Reshaping a nanobody against Methanobrevibacter Cas1

The surface covered by this nanobody lay mostly on beta strands of the CRISPR-associated endonuclease Cas1 from Methanobrevibacter. It combined exposed backbone near the N terminus with hydrophobic side chains and scattered charges. All structures and binding effects described here were computed, and none was measured.

Target sequence: MKIVIDGYNKSIHKKDNQIVIHEKDKIIDSIKASSVNDITITGKGYITFDALNLIAENNIKFMAINPKEC

Starting nanobody: QVQLQESGGGLVQAGGSLRLSCAASGRTSSLKAMGWFRQAPGKEREFVAAIHLNPGITYDADSVKGRFAISRDNAKNTVYLQMNSLKPEDTAVYYCAASEEPMASLVGGRPDYWGQGTQVTVSS

This is the structural model for those sequences.
Amino acid sequence: MKIVIDGYNKSIHKKDNQIVIHEKDKIIDSIKASSVNDITITGKGYITFDALNLIAENNIKFMAINPKEC
Amino acid sequence: QVQLQESGGGLVQAGGSLRLSCAASGRTSSLKAMGWFRQAPGKEREFVAAIHLNPGITYDADSVKGRFAISRDNAKNTVYLQMNSLKPEDTAVYYCAASEEPMASLVGGRPDYWGQGTQVTVSS
């Protein structure tokens, strides 16, 4: 599964074996890392170090894409 | 309770494009996610794409990566599936789905609501 996140006020966290997506400190989704193959985040989001390690452990392709300048 | 109505299915040549629509009615304020599944003849229903109704998160199946895009209108009661670069293997009945729970339930194939389905046929 591929997840695409518009990263404005979004962040990626870890809880156990789950990837947890926050918006302004509220949890908005949680999904098993083992079911994810790709994550793309656009804009000005962030990822915790724990979440990055979980991504690496599950061989998830992670991309952060900056929006193009107008 | 929520009712889902799909539209926009049909016959299209390989390499073509088609746009599916799903309109939600009833108590739609409780919905958190909407998405699309498909079922080809003799196969199990499979996840295609899903979108959070509040903002900015979409989920795509690997089989349609880069070819299909899910979106919604400003009213938040209608979602669309833009299907590009269609292949004969995309031939299926496409079902709209909706959930009052976060995306994990919908992606896992257990949404709270199903549409009746719309046929998409891709000829070679």
């Amino acid at each position: 599964m591929k997840i695409v996140i518009d990263g404005y006020n979004k962040s990626i966290h870890k809880k156990d074996n789950q990837i947890v997506i926050h918006e302004k400190d509220k949890i908005i989704d949680s999904i098993k890392a083992s079911s994810v193959n790709d994550i793309t985040i656009t804009g000005k989001g962030y990822i915790t170090f724990d979440a990055l390690n979980l991504i690496a452990e599950n061989n998830i392709k992670f991309m952060a894409i900056n929006p193009k300048e107008c | 309770q929520v009712q889902l109505q799909e539209s926009g299915g049909g016959l299209v040549q390989a390499g073509g494009s088609l746009r599916l629509s799903c309109a939600a009615s009833g108590r739609t304020s409780s919905l958190k996610a909407m998405g699309w599944f498909r079922q080809a003849p003799g196969k199990e229903r499979e996840f295609v794409a899903a979108i959070h109704l509040n903002p900015g998160i979409t989920y795509d199946a690997d089989s349609v990566k880069g070819r299909f895009a899910i979106s919604r209108d400003n009213a938040k009661n209608t979602v669309y599936l833009q299907m590009n670069s269609l292949k004969p293997e995309d031939t299926a009945v496409y079902y709209c789905a909706a959930s009052e729970e976060p995306m994990a339930s919908l992606v896992g194939g257990r949404p709270d609501y199903w549409g009746q389905g719309t046929q998409v046929t891709v000829s070679s």

Numbering runs sequentially along each chain, not by an antibody scheme. Binder Gly56, Thr58 and Asp60 paired backbone to backbone with target Asp6, Val4 and Lys2, while CDR3 lay against target Met1 and Asp29. Beyond CDR2, binder Asp62 hydrogen-bonded to target Met1 and Asn37, and binder Lys65 formed a salt bridge with target Asp38.

The first mutant, A33L, changed a CDR1 alanine that had no steady contact with the target. It was predicted to gain a great deal of affinity and became the running best. Leu33 made no steady contact either, although binder Met103 now packed against target Ile31. The leucine may have supported the neighboring loops, but the contacts did not establish that.

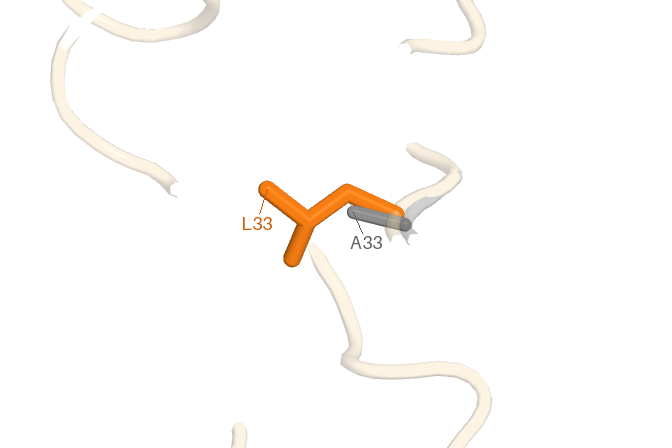
A33L, with the old side chain gray and the new one orange; target residues, blue in the close-ups, are too distant to appear here. Only one of the repeated predictions is pictured each time, with dashes for its possible hydrogen bonds; the text follows the consensus of the predictions, so the two can differ.

G56L/P102H replaced the CDR2 glycine paired with target Asp6 and a CDR3 proline resting on target Asp29. Predicted binding worsened. His102 kept that packing and hydrogen-bonded to the backbone of target Ile28, but Leu56 only grazed target Val4 and Asp6. The lost backbone bond was a plausible cost, though neither replacement could be blamed individually.

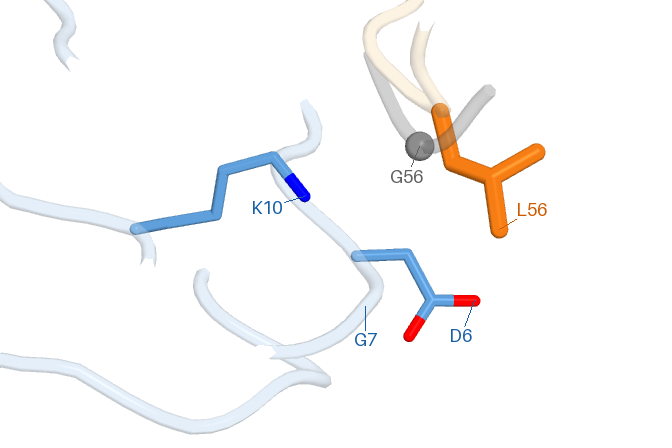
G56L beside target Asp6, Gly7 and Lys10.

G56I changed the same glycine, with its backbone bond to target Asp6, on its own. The modelled complex weakened. The bond disappeared, and target Lys10 now packed against binder Pro55 instead of Ile57. A branched hydrophobic side chain had little to offer an aspartate and probably displaced the loop.

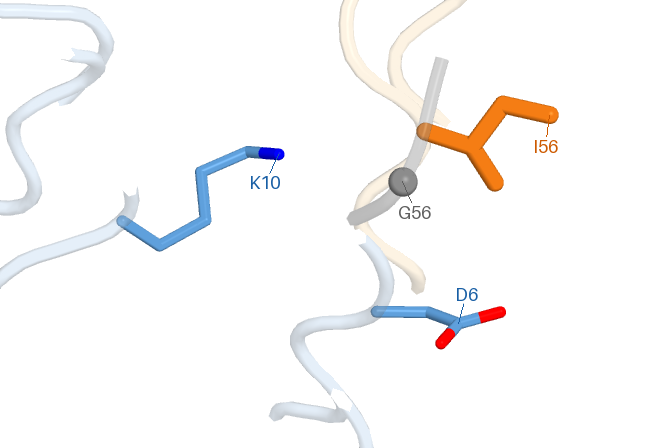
G56I beside target Asp6 and Lys10.

Y59F removed the hydroxyl from a CDR2 tyrosine that packed on target Met1, Ile3 and Ile31 and hydrogen-bonded to target Asp29. Swapped into the running best, it left predicted binding about the same and was not kept. Phe59 preserved the packing without the hydrogen bond, suggesting that the ring mattered more than the hydroxyl.

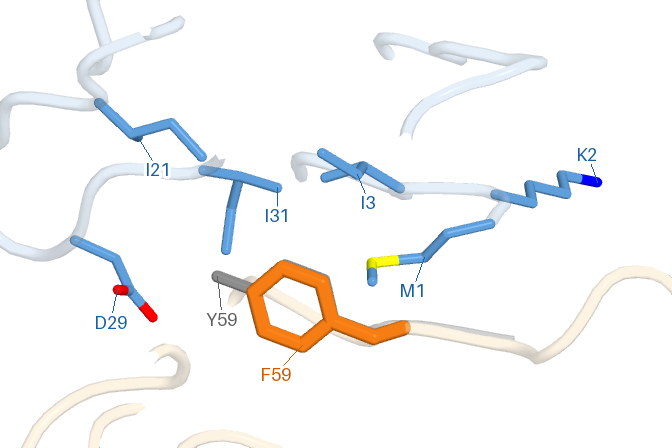
Y59F among target Met1, Ile3, Asp29 and Ile31.

Y59R put arginine in place of that ring on the target's hydrophobic patch. The computed affinity fell sharply, and no reliable pose emerged. Although target Asp29 was nearby, a flexible, charged side chain was probably a poor cover for methionine and isoleucines.

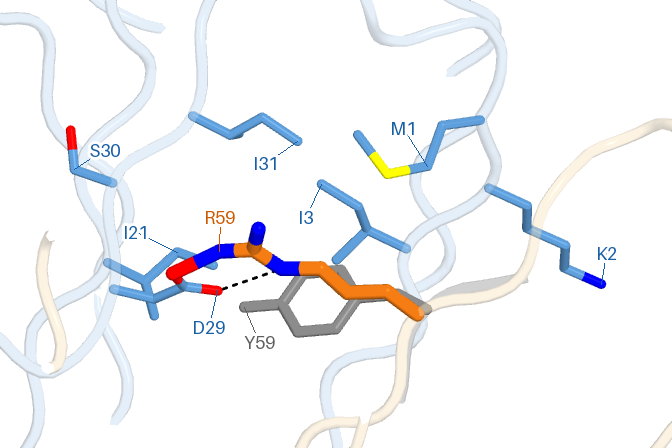
Y59R with target Met1, Ile3, Asp29 and Ile31.

I57L altered the CDR2 isoleucine lying against target Lys10, Ile21 and Ile28. It roughly matched the running best in the predictions and was not carried forward. Leu57 lost the lysine contact but still reached both isoleucines, which apparently accepted either hydrophobic shape.

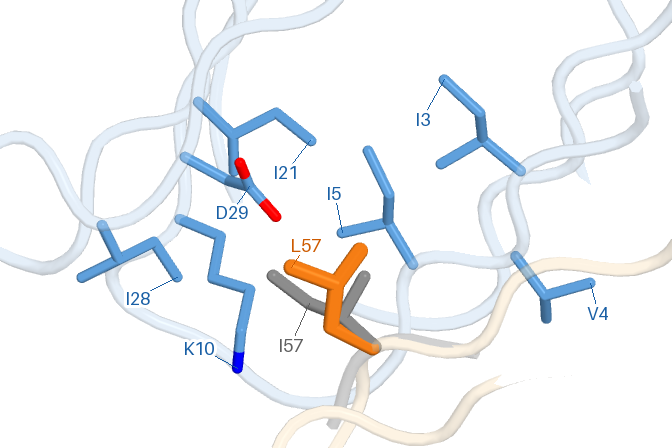
I57L near target Lys10, Ile21 and Ile28.

Y59I exchanged the tyrosine spanning target Met1, Ile3, Asp29 and Ile31 for an aliphatic residue. This mutant was predicted to lose much of its affinity. Ile59 reached only Met1 and Ile3, and binder Ile57 lost contact with target Lys10. Hydrophobicity alone seemed insufficient without the breadth of an aromatic ring.

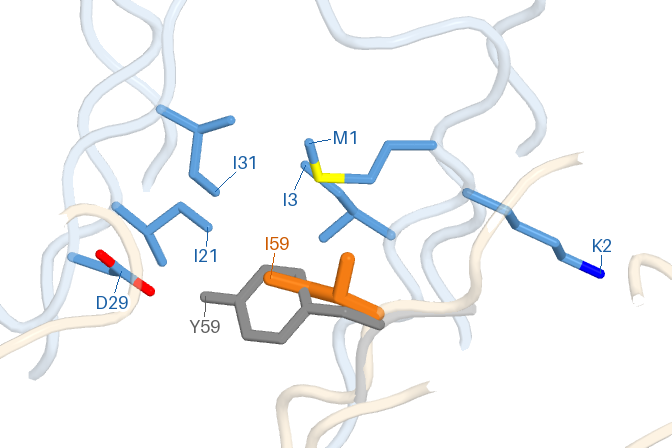
Y59I with target Met1, Ile3 and Ile31.

H52S/M103L changed two binder residues that converged on target Asp29. His52 in CDR2 packed against it and hydrogen-bonded to it, while Met103 in CDR3 made a backbone hydrogen bond to it and packed on target Ile31. Here, modelled binding worsened. Ser52 had no stable contact, and Leu103 kept the backbone bond but packed on target Met1 instead of Ile31. Either loss could have contributed.

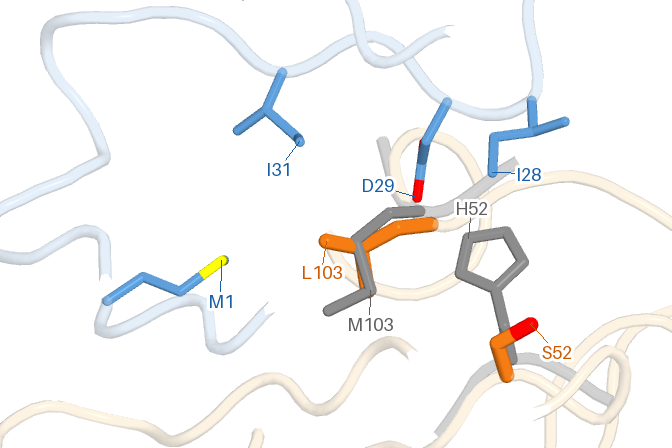
H52S/M103L around target Met1, Asp29 and Ile31.

H52G/M103I revisited the same pair, which held target Asp29 and Ile31. With both replacements, the predicted complex weakened. Gly52 made no lasting contact, while Ile103 packed on both target residues but lacked the backbone bond. A looser hold on Asp29 was the likely cause.

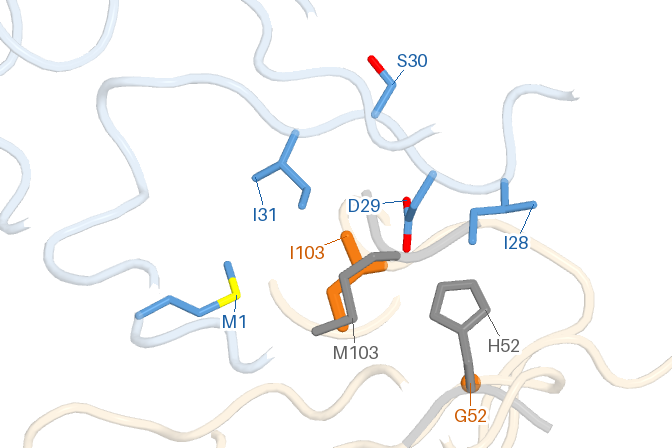
H52G/M103I around target Ile28, Asp29 and Ile31.

Y59V/A104W shortened the tyrosine on the target's hydrophobic patch and enlarged a CDR3 alanine that only brushed target Asp29 and Ser30. Introduced into the running best, the pair severely impaired predicted binding and left the pose uncertain. Losing the ring could have sufficed, given Y59I, but the tryptophan's share was unknown.

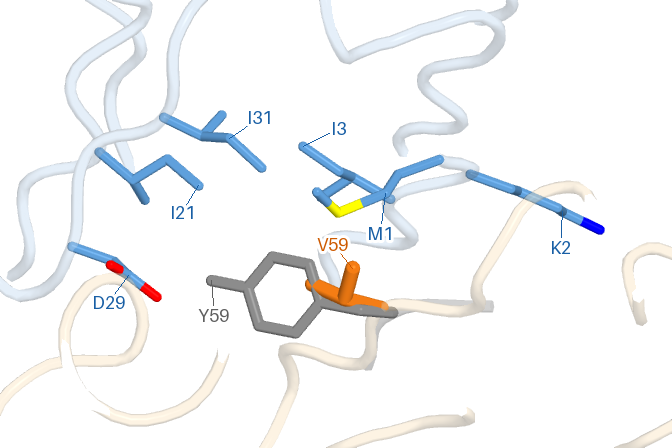
Y59V with target Met1, Ile3 and Ile31.

Y59E placed an acid where the tyrosine covered target Met1, Ile3 and Ile31 and bonded to target Asp29. It came out as strongly affinity-lowering in the calculations, with no dependable pose. Glutamate would have brought charge onto a nonpolar patch and might also have repelled Asp29.

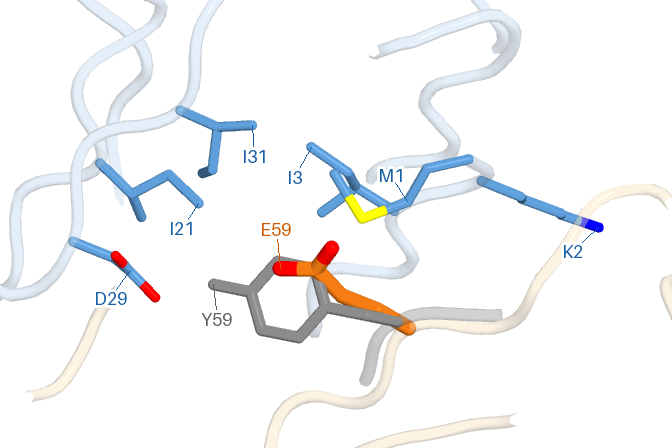
Y59E laid onto the earlier design's pose, near target Met1, Ile3, Asp29 and Ile31.

Y59Q tested a neutral amide in place of the same ring and its hydrogen bond to target Asp29. Its predicted binding fell far short of the running best, again without a trustworthy pose. Charge was therefore unlikely to be the whole problem, since every nonaromatic replacement here had fared badly.

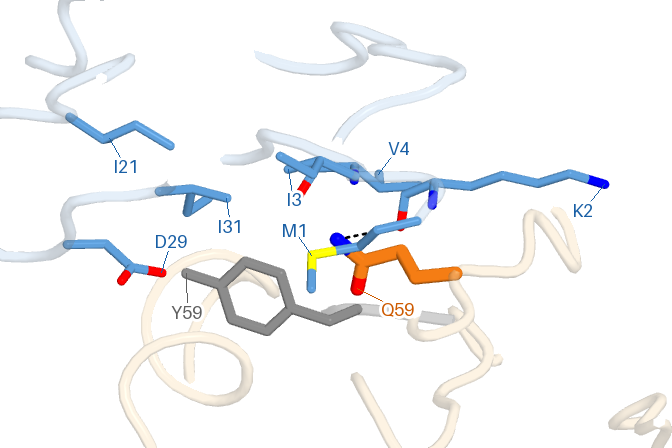
Y59Q near target Met1, Ile3, Asp29 and Ile31.

Y59F/P102L removed the tyrosine hydroxyl and replaced the proline, both of which touched target Asp29. The mutant was predicted to lose affinity heavily, and its position on the target was unresolved. Because Y59F alone had been tolerated, this implicated P102L, at least in that combination. Proline's rigidity may have helped hold CDR3 in shape.

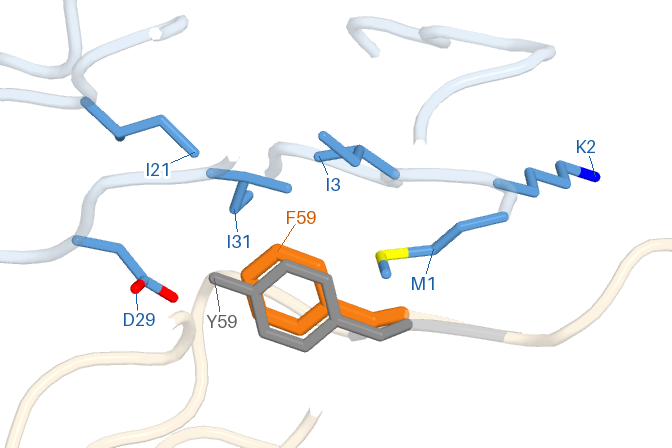
Y59F, from the double mutant, near target Met1, Ile3, Asp29 and Ile31.

M103I alone replaced the methionine that packed on target Ile31 and bonded through its backbone to target Asp29. Predicted binding improved, and it joined A33L in the running best. Ile103 kept both interactions and added packing on Asp29, perhaps because a compact, branched side chain fitted more snugly. Binder His52 gained contact with target Ile28, while binder Tyr59 lost contact with target Ile31. This result pointed to H52G as the liability in H52G/M103I.

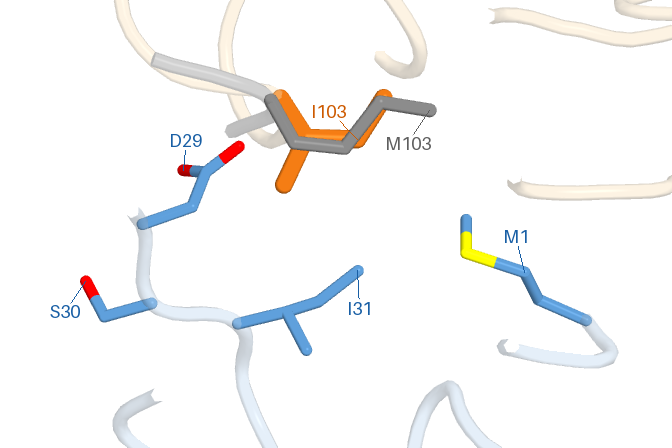
M103I beside target Met1, Asp29 and Ile31.

G56V returned to the glycine paired with target Asp6. The replacement weakened the modelled complex. Val56 scarcely reached Asp6 and lost the backbone bond, while target Lys10 lost its hydrogen bond with the binder's Pro55 backbone and its packing with binder Ile57. As with isoleucine, the loop seemed to have shifted out of its pairing.

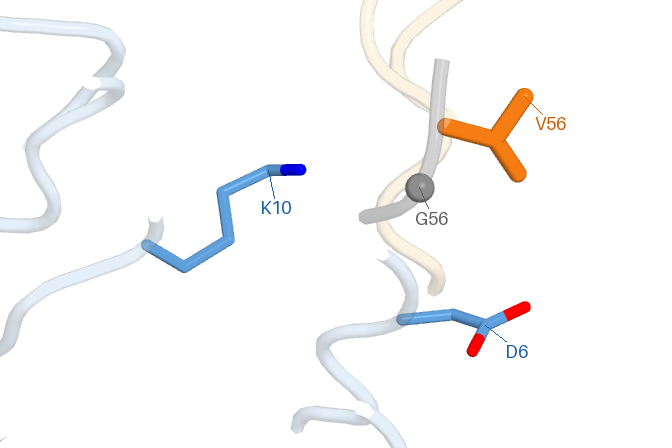
G56V beside target Asp6 and Lys10.

P55D/G56R changed adjacent CDR2 residues whose backbones bonded to target Lys10 and Asp6, respectively. Added to the running best, the pair boosted predicted binding and was kept. Asp55 formed a salt bridge with Lys10 and packed on target Ile28, despite lying near the like charge of target Glu23. Arg56 retained the backbone bond to Asp6 and added packing and a salt bridge, so glycine was not essential. Binder Lys32 also gained a hydrogen bond to the target's Ile28 backbone, while binder Tyr59 lost its bond to target Asp29. Complementary charges plausibly explained the gain, but neither replacement was tested alone.

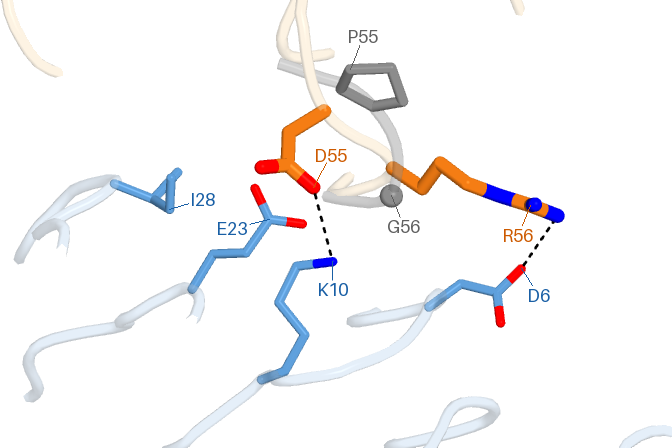
P55D/G56R with target Asp6, Lys10, Glu23 and Ile28.

The best design overall was A33L/P55D/G56R/M103I. It had a confidently modelled interface and was predicted to bind far better than the starting nanobody.

Final nanobody: QVQLQESGGGLVQAGGSLRLSCAASGRTSSLKLMGWFRQAPGKEREFVAAIHLNDRITYDADSVKGRFAISRDNAKNTVYLQMNSLKPEDTAVYYCAASEEPIASLVGGRPDYWGQGTQVTVSS

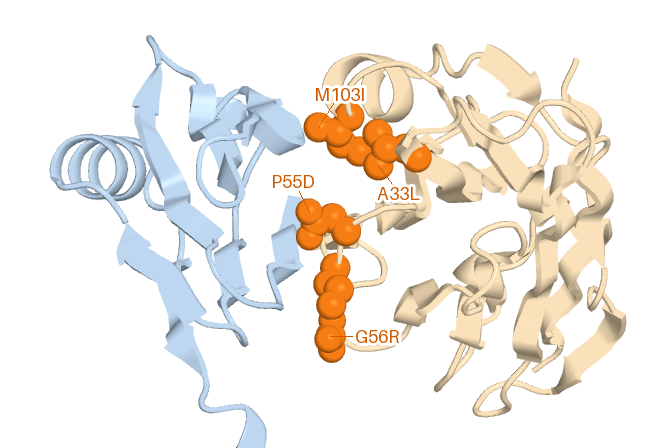
The final complex, with the target pale blue, the binder pale orange and the side chains changed from the start as orange spheres.

For this target, the predictions favored a binder that kept positions 56, 58 and 60 paired with the backbone of target Asp6, Val4 and Lys2. They favored an aromatic ring at binder position 59 over target Met1 and Ile3, and isoleucine or leucine at 57 against target Ile21 and Ile28. Around target Asp29 and Ile31, the preferred binder residues were His52, Pro102 and Ile103, with Leu33 apparently helping indirectly. Binder Asp55 and Arg56 together suited target Lys10 and Asp6. The predictions argued against nonaromatic residues at 59, aliphatic side chains at 56 and shrinking His52, and, less certainly, against replacing Pro102.